A phenylalanine on a β-strand of the target offers its backbone to the binder, flanked on each side by an aspartate. The target is PurS, a subunit of bacterial phosphoribosylformylglycinamidine synthase, and the binder is a nanobody (VHH). All structures and outcomes described here come from computation, not measurement.

Target sequence: MKVRVHVQRRPGIADPEGSTTAQALRSLGFDGVQEVSIGRAIDVEVATDDAGSALDQVEAMCKQLLTNPVLEDFDLEVLA

Starting nanobody: QVQLVESGGGLVQAGGSLRLSCAASRRTFRILVTAWFRQAPGKEREFVAKIRSNGRITTYGDSVKGRFTISRDKGKNTVYLQMDSLKPEDTAVYYCAASETYSSRPYRINPNYWGQGTQVTVSS

Modelled complex:
Amino acid sequence: MKVRVHVQRRPGIADPEGSTTAQALRSLGFDGVQEVSIGRAIDVEVATDDAGSALDQVEAMCKQLLTNPVLEDFDLEVLA
Amino acid sequence: QVQLVESGGGLVQAGGSLRLSCAASRRTFRILVTAWFRQAPGKEREFVAKIRSNGRITTYGDSVKGRFTISRDKGKNTVYLQMDSLKPEDTAVYYCAASETYSSRPYRINPNYWGQGTQVTVSS
């Protein structure tokens, strides 16, 4: 099964890439840009046909490696 | 398309119990979290409880912790909310919600589907 991990910074954590991007967009004339938030997507393929097992494994991977538990939150979805 | 149907609401005296049911119209592996929310008149919708599709991981709102229990029927597409030690403050329309995502944030739900709600009224 394929699990998609959406990683984003926690509320209140600085996002310098997002802030820099917002400024650049305003400089290009997109004056209405209030905030840019930048995250990442990680697709993990797990050798199981049980969605619960796939989620348990990928959640553990997130906590141990794929995300920074101090700075980031993650959302999981099963694609197939 | 998944449809959620709540049942089991009604009128109960303070200190009493009710059991709500949320039945899903079809089985789908895409539903990862089922949750209960409630909304009292003039108030914002409040998170009550959530359960993962595996039935083992549960989370409760602070106002119901220790009094409410969320559970899942392994053989059916049904999630239950057992409400014990009910208070007049628990009076609300209770909504079942389901999400195709699982969030690392304890109280965060990104619902894809909502039921129409069932009224719970707790008299003093």
């Amino acid at each position: 099964m394929k699990v998609r991990v959406h990683v984003q910074r926690r509320p209140g954590i600085a996002d310098p890439e997002g802030s820099t991007t917002a400024q650049a967009l305003r400089s290009l004339g997109f004056d209405g840009v209030q905030e840019v938030s930048i995250g990442r997507a990680i697709d993990v393929e797990v050798a199981t046909d049980d969605a619960g097992s796939a989620l348990d494994q990928v959640e553990a991977m997130c906590k141990q490696l794929l995300t920074n538990p101090v700075l980031e939150d993650f959302d999981l979805e099963v694609l197939a | 398309q998944v449809q959620l149907v709540e049942s089991g609401g009604g009128l109960v005296q303070a200190g009493g119990s009710l059991r709500l049911s949320c039945a899903a119209s079809r089985r789908t592996f895409r539903i990862l979290v089922t949750a209960w929310f409630r909304q009292a008149p003039g108030k914002e919708r409040e998170f009550v409880a959530k359960i993962r599709s595996n039935g083992r991981i549960t989370t409760y709102g602070d106002s119901v912790k220790g009094r409410f229990t969320i559970s899942r029927d392994k053989g059916k597409n049904t999630v239950y909310l057992q409400m014990d030690s009910l208070k007049p403050e628990d009076t609300a329309v209770y909504y079942c919600a389901a999400s195709e995502t699982y969030s690392s944030r304890p109280y965060r739900i990104n619902p894809n589907y909502w039921g129409q709600g069932t009224q719970v009224t707790v008299s003093s």

Numbering is sequential along each chain, with no antibody scheme, and all mutations are in the binder. At the start, CDR3 lies along the target strand. Binder S104 pairs backbone to backbone with that phenylalanine, F74, rests against it and hydrogen-bonds to its backbone through the serine hydroxyl. Binder Y102 pairs with the backbone of target L76 and reaches E59 on the adjacent helix. Binder S103 hydrogen-bonds to target D75, while binder R105 forms a salt bridge with target D73 and touches P11. From CDR1, F29 covers target M1 and V78, and L32 meets target L55, E77 and V78. From CDR2, R52 forms salt bridges with target D56 and E59. This design is the current lead until a candidate outranks it.

## Candidate 1: E100P/Y102I

The CDR3 pair E100P/Y102I ranks worse than the starting design. Binder position 100 only grazes target L76 and E77 as either residue. Isoleucine at 102 keeps the backbone pairing with target L76 and finds L55, but gives up the tyrosine's hydrogen bond to E59 and its packing on E59 and L76. CDR1 loses contact with target E77 and V78, although binder N110 gains a hydrogen bond to target D75. Either mutation could be responsible.

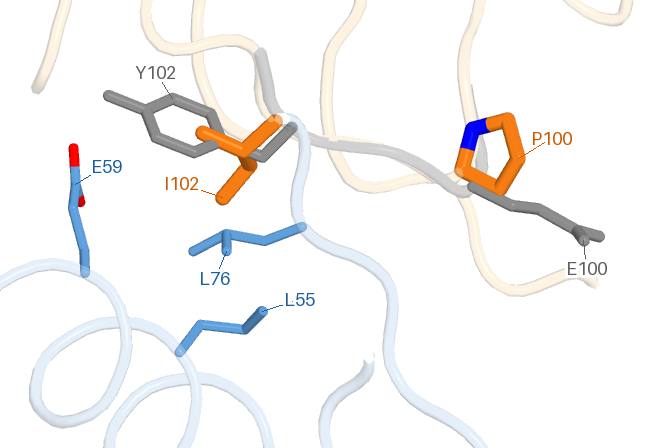
Y102I and E100P with target L55, E59 and L76, showing old side chains in gray, new ones in orange and target residues in blue. Throughout, dashed lines are the polar contacts of just the one model drawn; a bond that most other predictions lack is treated as absent in the text.

## Candidate 2: S104T

S104T, in CDR3, scores far below the current lead. The serine's hydrogen bonds to target F74 give way to a complex that cannot be modelled reliably. Threonine retains a hydroxyl, so the likely problem is its extra methyl group, which may crowd a spot where the backbones come close.

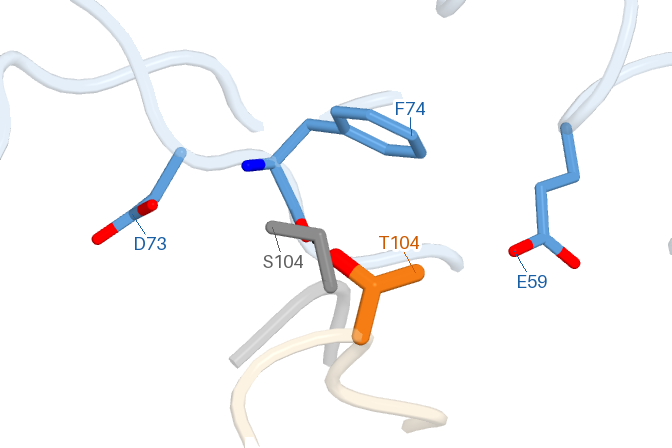
S104T beside target E59, D73 and F74.

## Candidate 3: R108F

With R108F in CDR3, the design ranks about the same, and the current lead stays. The arginine only brushes target D75, and the phenylalanine makes no lasting contact. Binder F29, L32 and R105 lose their packing on target V78, E77 and P11, respectively, which suggests that these contacts are dispensable.

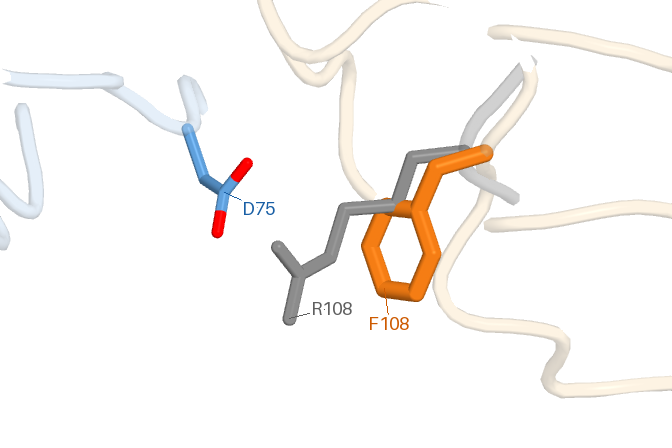
R108F with target D75.

## Candidate 4: R30I/Y102G/S103L

R30I/Y102G/S103L is predicted to bind far worse. Binder R30, in CDR1, hardly reaches the target, but the CDR3 mutations remove both the ring lying on target E59 and L76 and the hydroxyl that bonds to D75. No dependable pose emerges. Those losses, together with glycine's flexibility, are plausible causes that this combination cannot separate.

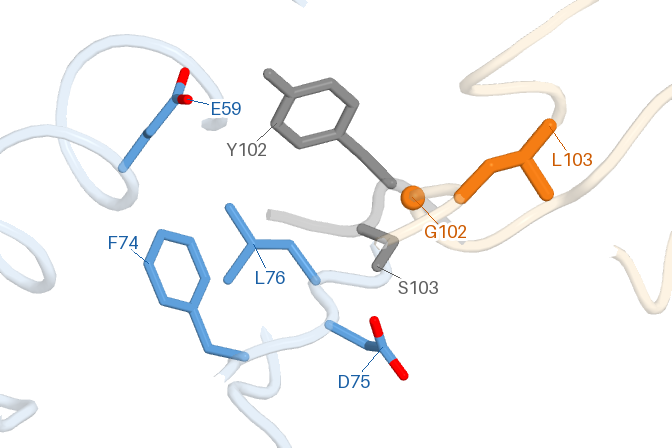
Y102G and S103L laid onto the earlier design's pose, with target E59, F74, D75 and L76.

## Candidate 5: I57R/T101Y/Y102I

I57R/T101Y/Y102I ranks better and becomes the current lead. In CDR2, where I57 has no stable partner, arginine forms a salt bridge with target E59, despite the positive charge of target K63 nearby. In CDR3, a threonine that skims the strand becomes a tyrosine lying across target H6, D75 and E77. Binder I102 again exchanges target E59 for L55 while keeping its backbone bond to L76. The broad ring and the new charge pair probably supply the gain, though neither is tested alone.

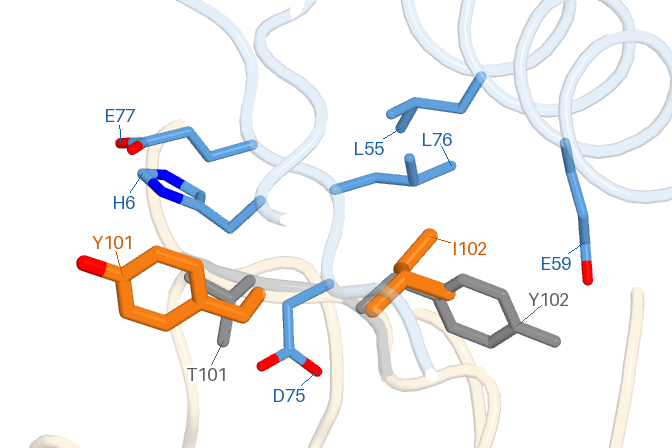
Y102I and T101Y among target H6, L55, E59, D75, L76 and E77.

## Candidate 6: L32Y/Y101F/S103D

The modelled interaction gets weaker with L32Y/Y101F/S103D. Binder Y32 extends CDR1's reach from target L55 to A51 and V78, but binder F101 keeps only target E77, losing H6 and D75. Aspartate at 103 replaces a hydrogen bond to target D75 with a neighbouring negative charge, and binder R105 leaves target P11. Charge repulsion and reduced packing along the strand are the likeliest costs.

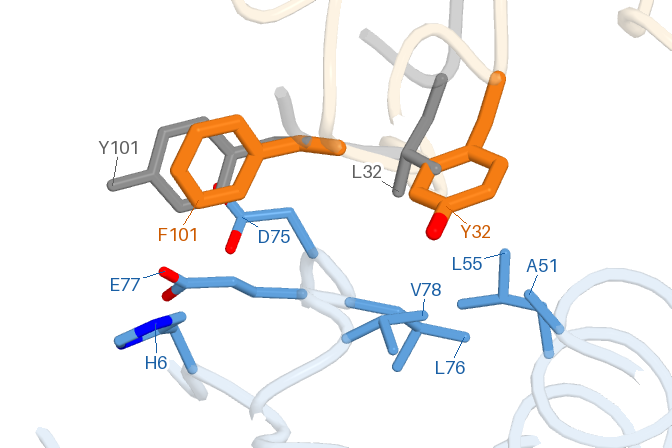
L32Y and Y101F with target H6, A51, L55, D75, E77 and V78.

## Candidate 7: E100Q/S104A

E100Q/S104A ranks far worse than the current lead. The nanobody can no longer be placed with confidence. Binder E100 is marginal to the interface, so suspicion falls on alanine at 104, which is small enough to fit but lacks the hydroxyl that bonds to the backbone of target F74.

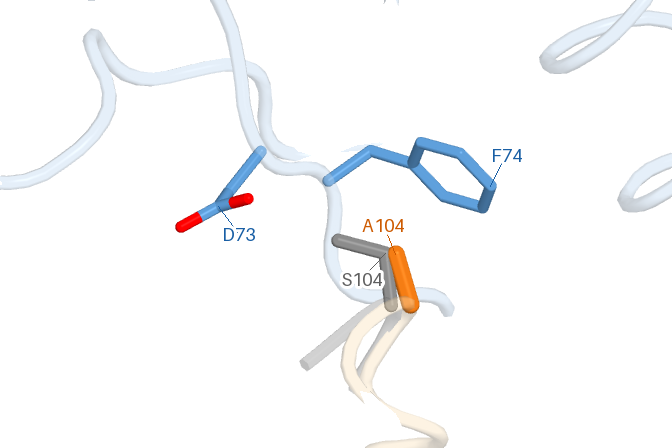
S104A next to target D73 and F74.

## Candidate 8: R105K

The CDR3 mutation R105K scores below the current lead. Lysine preserves the salt bridge and packing with target D73 but does not touch P11. Charge alone therefore seems insufficient. Since candidate 3 loses P11 without penalty, arginine's advantage may lie in how its broad, flat guanidinium group meets the aspartate.

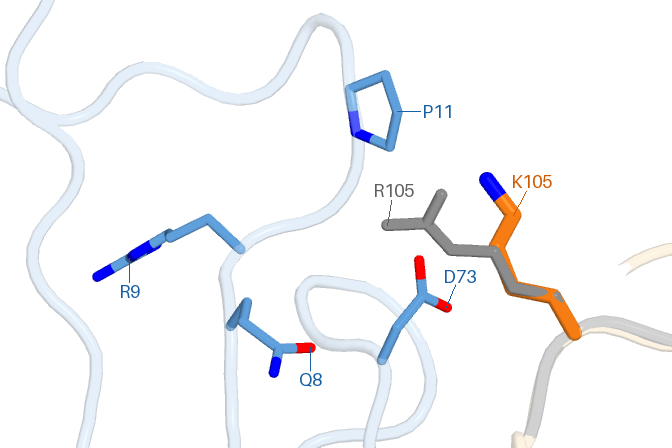
R105K with target Q8, R9, P11 and D73.

## Candidate 9: L32Y/R56G

L32Y/R56G leaves the ranking essentially unchanged and is not carried forward. Tyrosine at 32 again adds target A51 and V78 to L55, while glycine in CDR2 removes a salt bridge between binder R56 and target D56. Binder N54 settles against target G52, and binder Y101 slips off target D75. These gains and losses may cancel, or may each matter little.

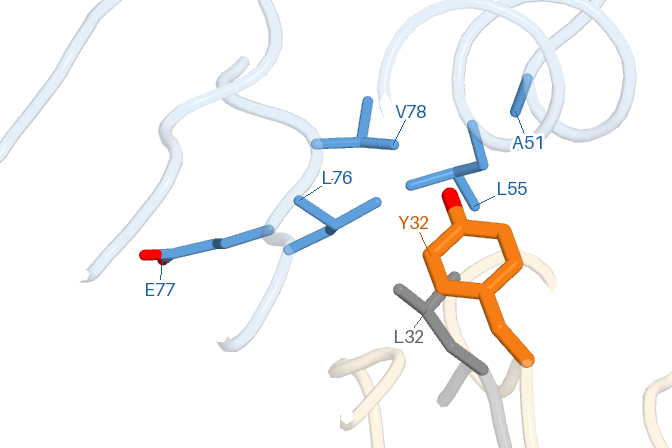
L32Y with target A51, L55, L76, E77 and V78.

## Candidate 10: R108Y

R108Y is predicted to bind better, and the mutation joins the current lead. Neither arginine nor tyrosine at this CDR3 position holds a steady contact with the target, and the only other change is that binder R105 loses target P11. The contacts do not explain the gain.

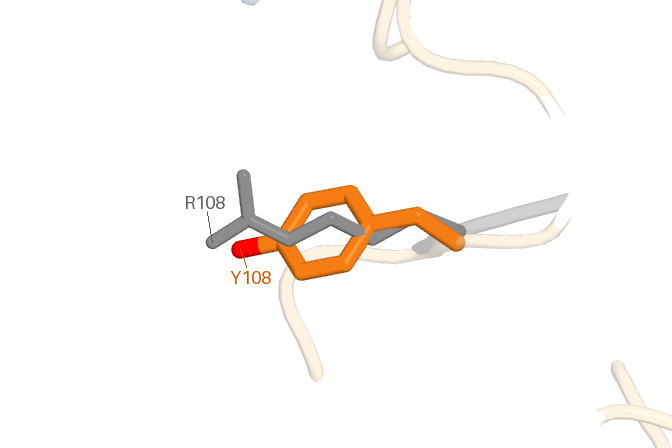
R108Y, with no target residue close enough to be drawn.

## Candidate 11: I102Y

The reversion I102Y scores about level with the current lead, so isoleucine stays. Tyrosine recovers its hydrogen bond to target E59 and its packing on E59 and L76. Binder L32 gains target V78 and binder R52 bonds to the backbone of target G52, while binder N110 loses a hydrogen bond it makes to target D75 in the current lead. Both residues at 102 preserve the backbone pairing with target L76, which may matter more than the choice between them.

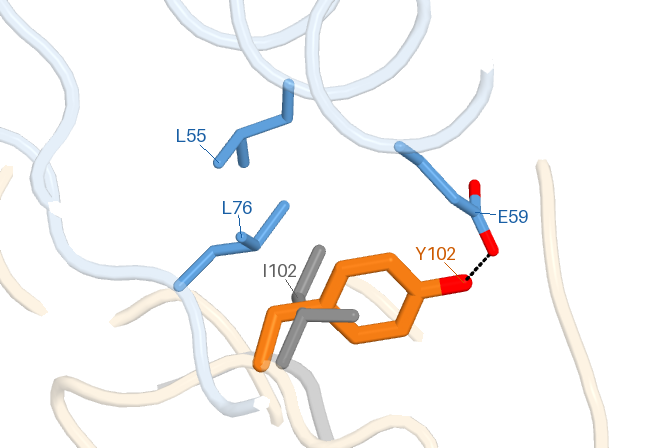
I102Y beside target L55, E59 and L76.

## Candidate 12: Y101Q/S104D/N110Y

With Y101Q/S104D/N110Y, all in CDR3, the modelled interaction gets far weaker. There is no trustworthy pose to inspect. The mutations remove the ring covering target H6, D75 and E77, the serine bonded to F74, and the asparagine bonded to D75. Aspartate at 104 also brings negative charge toward an acidic strand, so several causes are possible.

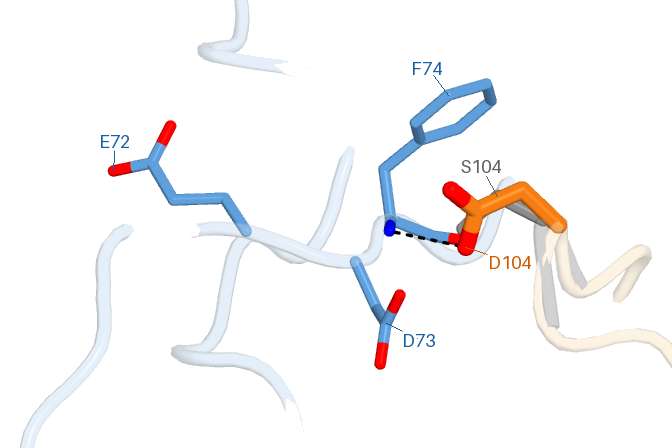
S104D with target E72, D73 and F74.

## Candidate 13: L32M/S104H

L32M/S104H scores far below the current lead. Methionine in CDR1 loses the leucine's contact with target L55. Histidine at 104 still rests on target F74 and pairs with its backbone, but the side-chain hydrogen bond is gone. Backbone pairing alone appears insufficient here, although the CDR1 loss may contribute.

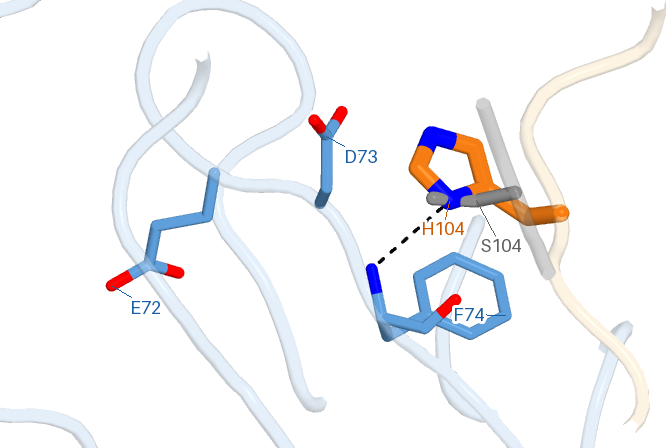
S104H beside target E72, D73 and F74.

## Candidate 14: Y101R/S103M

Y101R/S103M ranks far worse. Arginine at 101 still lies against target H6 and D75 and forms salt bridges with D75 and E77, but loses the ring's packing on E77. Methionine at 103 touches target D75 without the serine's hydrogen bond, and binder N110 loses its bond to the same aspartate. Added charge pairs apparently cannot make up for the ring and those hydrogen bonds, perhaps because surface salt bridges compete with water.

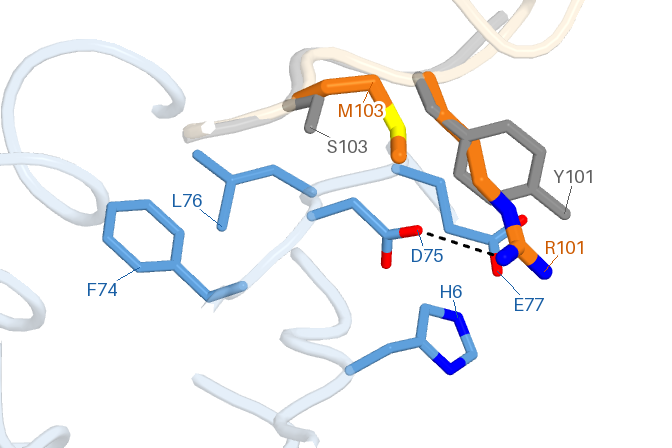
Y101R and S103M with target H6, F74, D75, L76 and E77.

## Candidate 15: N54F/I109V

With N54F/I109V the modelled interaction gets stronger, and this candidate becomes the current lead. In CDR2, an asparagine without a stable contact gives way to a phenylalanine resting on target A51 and G52, small helix residues that leave room for a ring. Binder position 109, in CDR3, has no steady partner before or after. Binder F29 and L32 regain target V78, while binder N110 loses its bond to target D75. The added nonpolar packing is the likeliest explanation, though I109V could act indirectly.

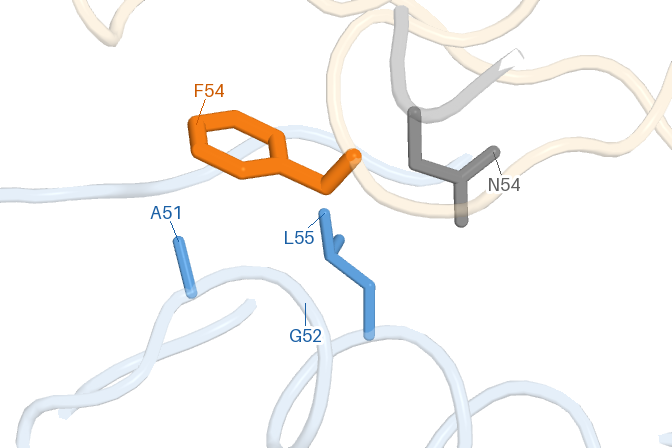
N54F with target A51, G52 and L55.

## Candidate 16: Y101T/I102Y

Y101T/I102Y is predicted to bind far worse than the current lead. It removes the ring on target D75 and E77 and the isoleucine on L55, and the pose becomes uncertain. Because I102Y alone is neutral in candidate 11, losing binder Y101 is the more probable cause. The starting design accommodates this same pair of residues, however, and the contacts do not explain the difference.

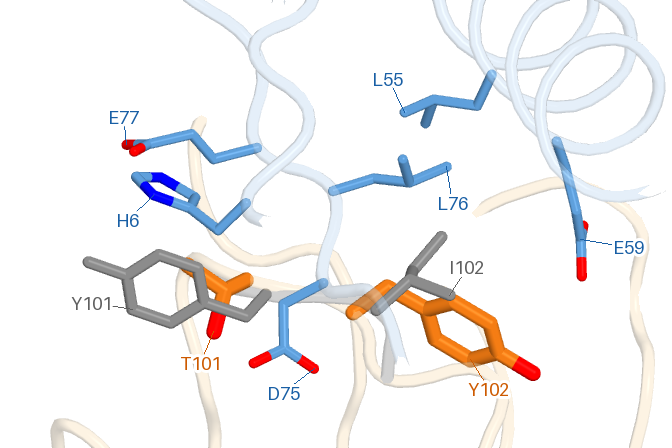
I102Y and Y101T laid onto the earlier design's pose, with target H6, L55, E59, D75, L76 and E77.

## Candidate 17: R52K/R57T/I102P

R52K/R57T/I102P scores far below the current lead. No reliable complex is obtained. Both CDR2 arginines that pair with target E59 are replaced, and proline at 102 has no backbone amide hydrogen, which could disrupt pairing with target L76. Either change might be enough.

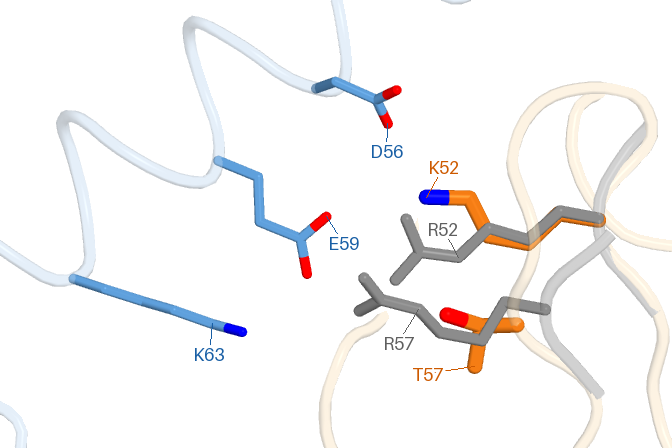
R52K and R57T laid onto the earlier design's pose, with target D56, E59 and K63.

## Candidate 18: L32W/E100L/S104L

The design carrying L32W/E100L/S104L ranks far worse. Its placement on the target is unresolved. Tryptophan adds bulk where binder L32 meets target L55 and V78, while position 100 has little contact to lose. Leucine at 104 is larger than serine and cannot make its side-chain bond to target F74, so it is the main suspect.

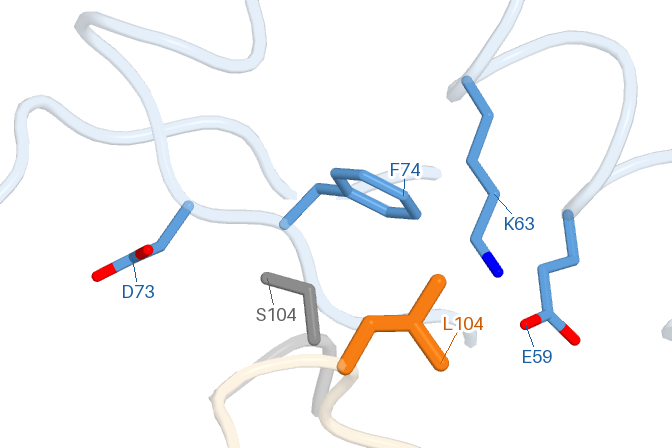
S104L with target E59, K63, D73 and F74.

## Candidate 19: S104R

S104R on its own makes the modelled interaction far weaker. The serine's close fit against target F74 is lost, and no convincing pose replaces it. A positive charge might seem suited to this acidic surface, but arginine probably cannot fit where the short hydroxyl reaches the target backbone.

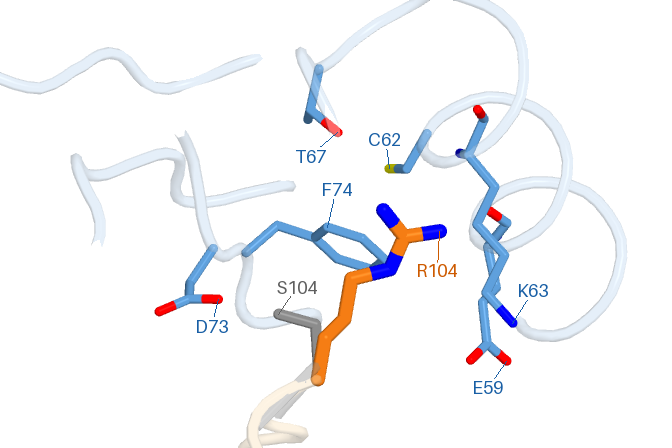
S104R laid onto the earlier design's pose, with target E59, C62, K63, T67, D73 and F74.

## The final design

Candidate 15 is the best overall. It carries N54F/I57R/T101Y/Y102I/R108Y/I109V, ranks far better than the starting nanobody and has a confidently predicted interface.

Final sequence: QVQLVESGGGLVQAGGSLRLSCAASRRTFRILVTAWFRQAPGKEREFVAKIRSFGRRTTYGDSVKGRFTISRDKGKNTVYLQMDSLKPEDTAVYYCAASEYISSRPYYVNPNYWGQGTQVTVSS

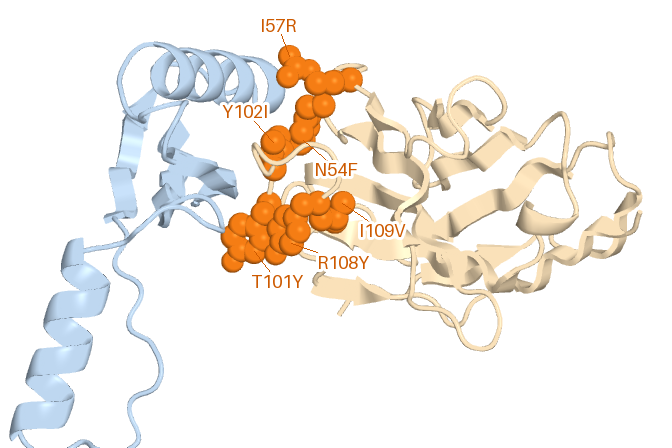
The whole final complex, with the target in pale blue, the binder in pale orange and side chains that differ from the start as orange spheres.

## What this target wants

The predictions favor a CDR3 that pairs with the backbone of target F74 and L76 through binder positions 104 and 102. Serine at 104 is the clearest preference, probably because it combines small size with a hydroxyl. Every candidate replacing it ranks far worse, including threonine and arginine as single mutations. Position 102 accepts isoleucine or tyrosine.

Around that pairing, the favored binder residues are tyrosine at 101 over target D75 and E77, serine at 103 to hydrogen-bond with D75, and arginine rather than lysine at 105 against D73. The evidence for 101 and 103 comes from combined mutations, as does that for the helix side. There, the best design directs binder R52 and R57 at target E59, and covers target A51, G52, L55 and V78 with nonpolar binder residues F54, L32 and F29. Tyrosine at binder 108 also helps the prediction, for no visible reason.

The predictions argue against replacing binder S104 and, less directly, against glycine or proline at 102, acidic or bulky nonpolar residues at 103, and loss of the tyrosine at 101. Although the site is acidic, they do not favor adding positive charge at the expense of close packing and hydrogen bonds along the strand.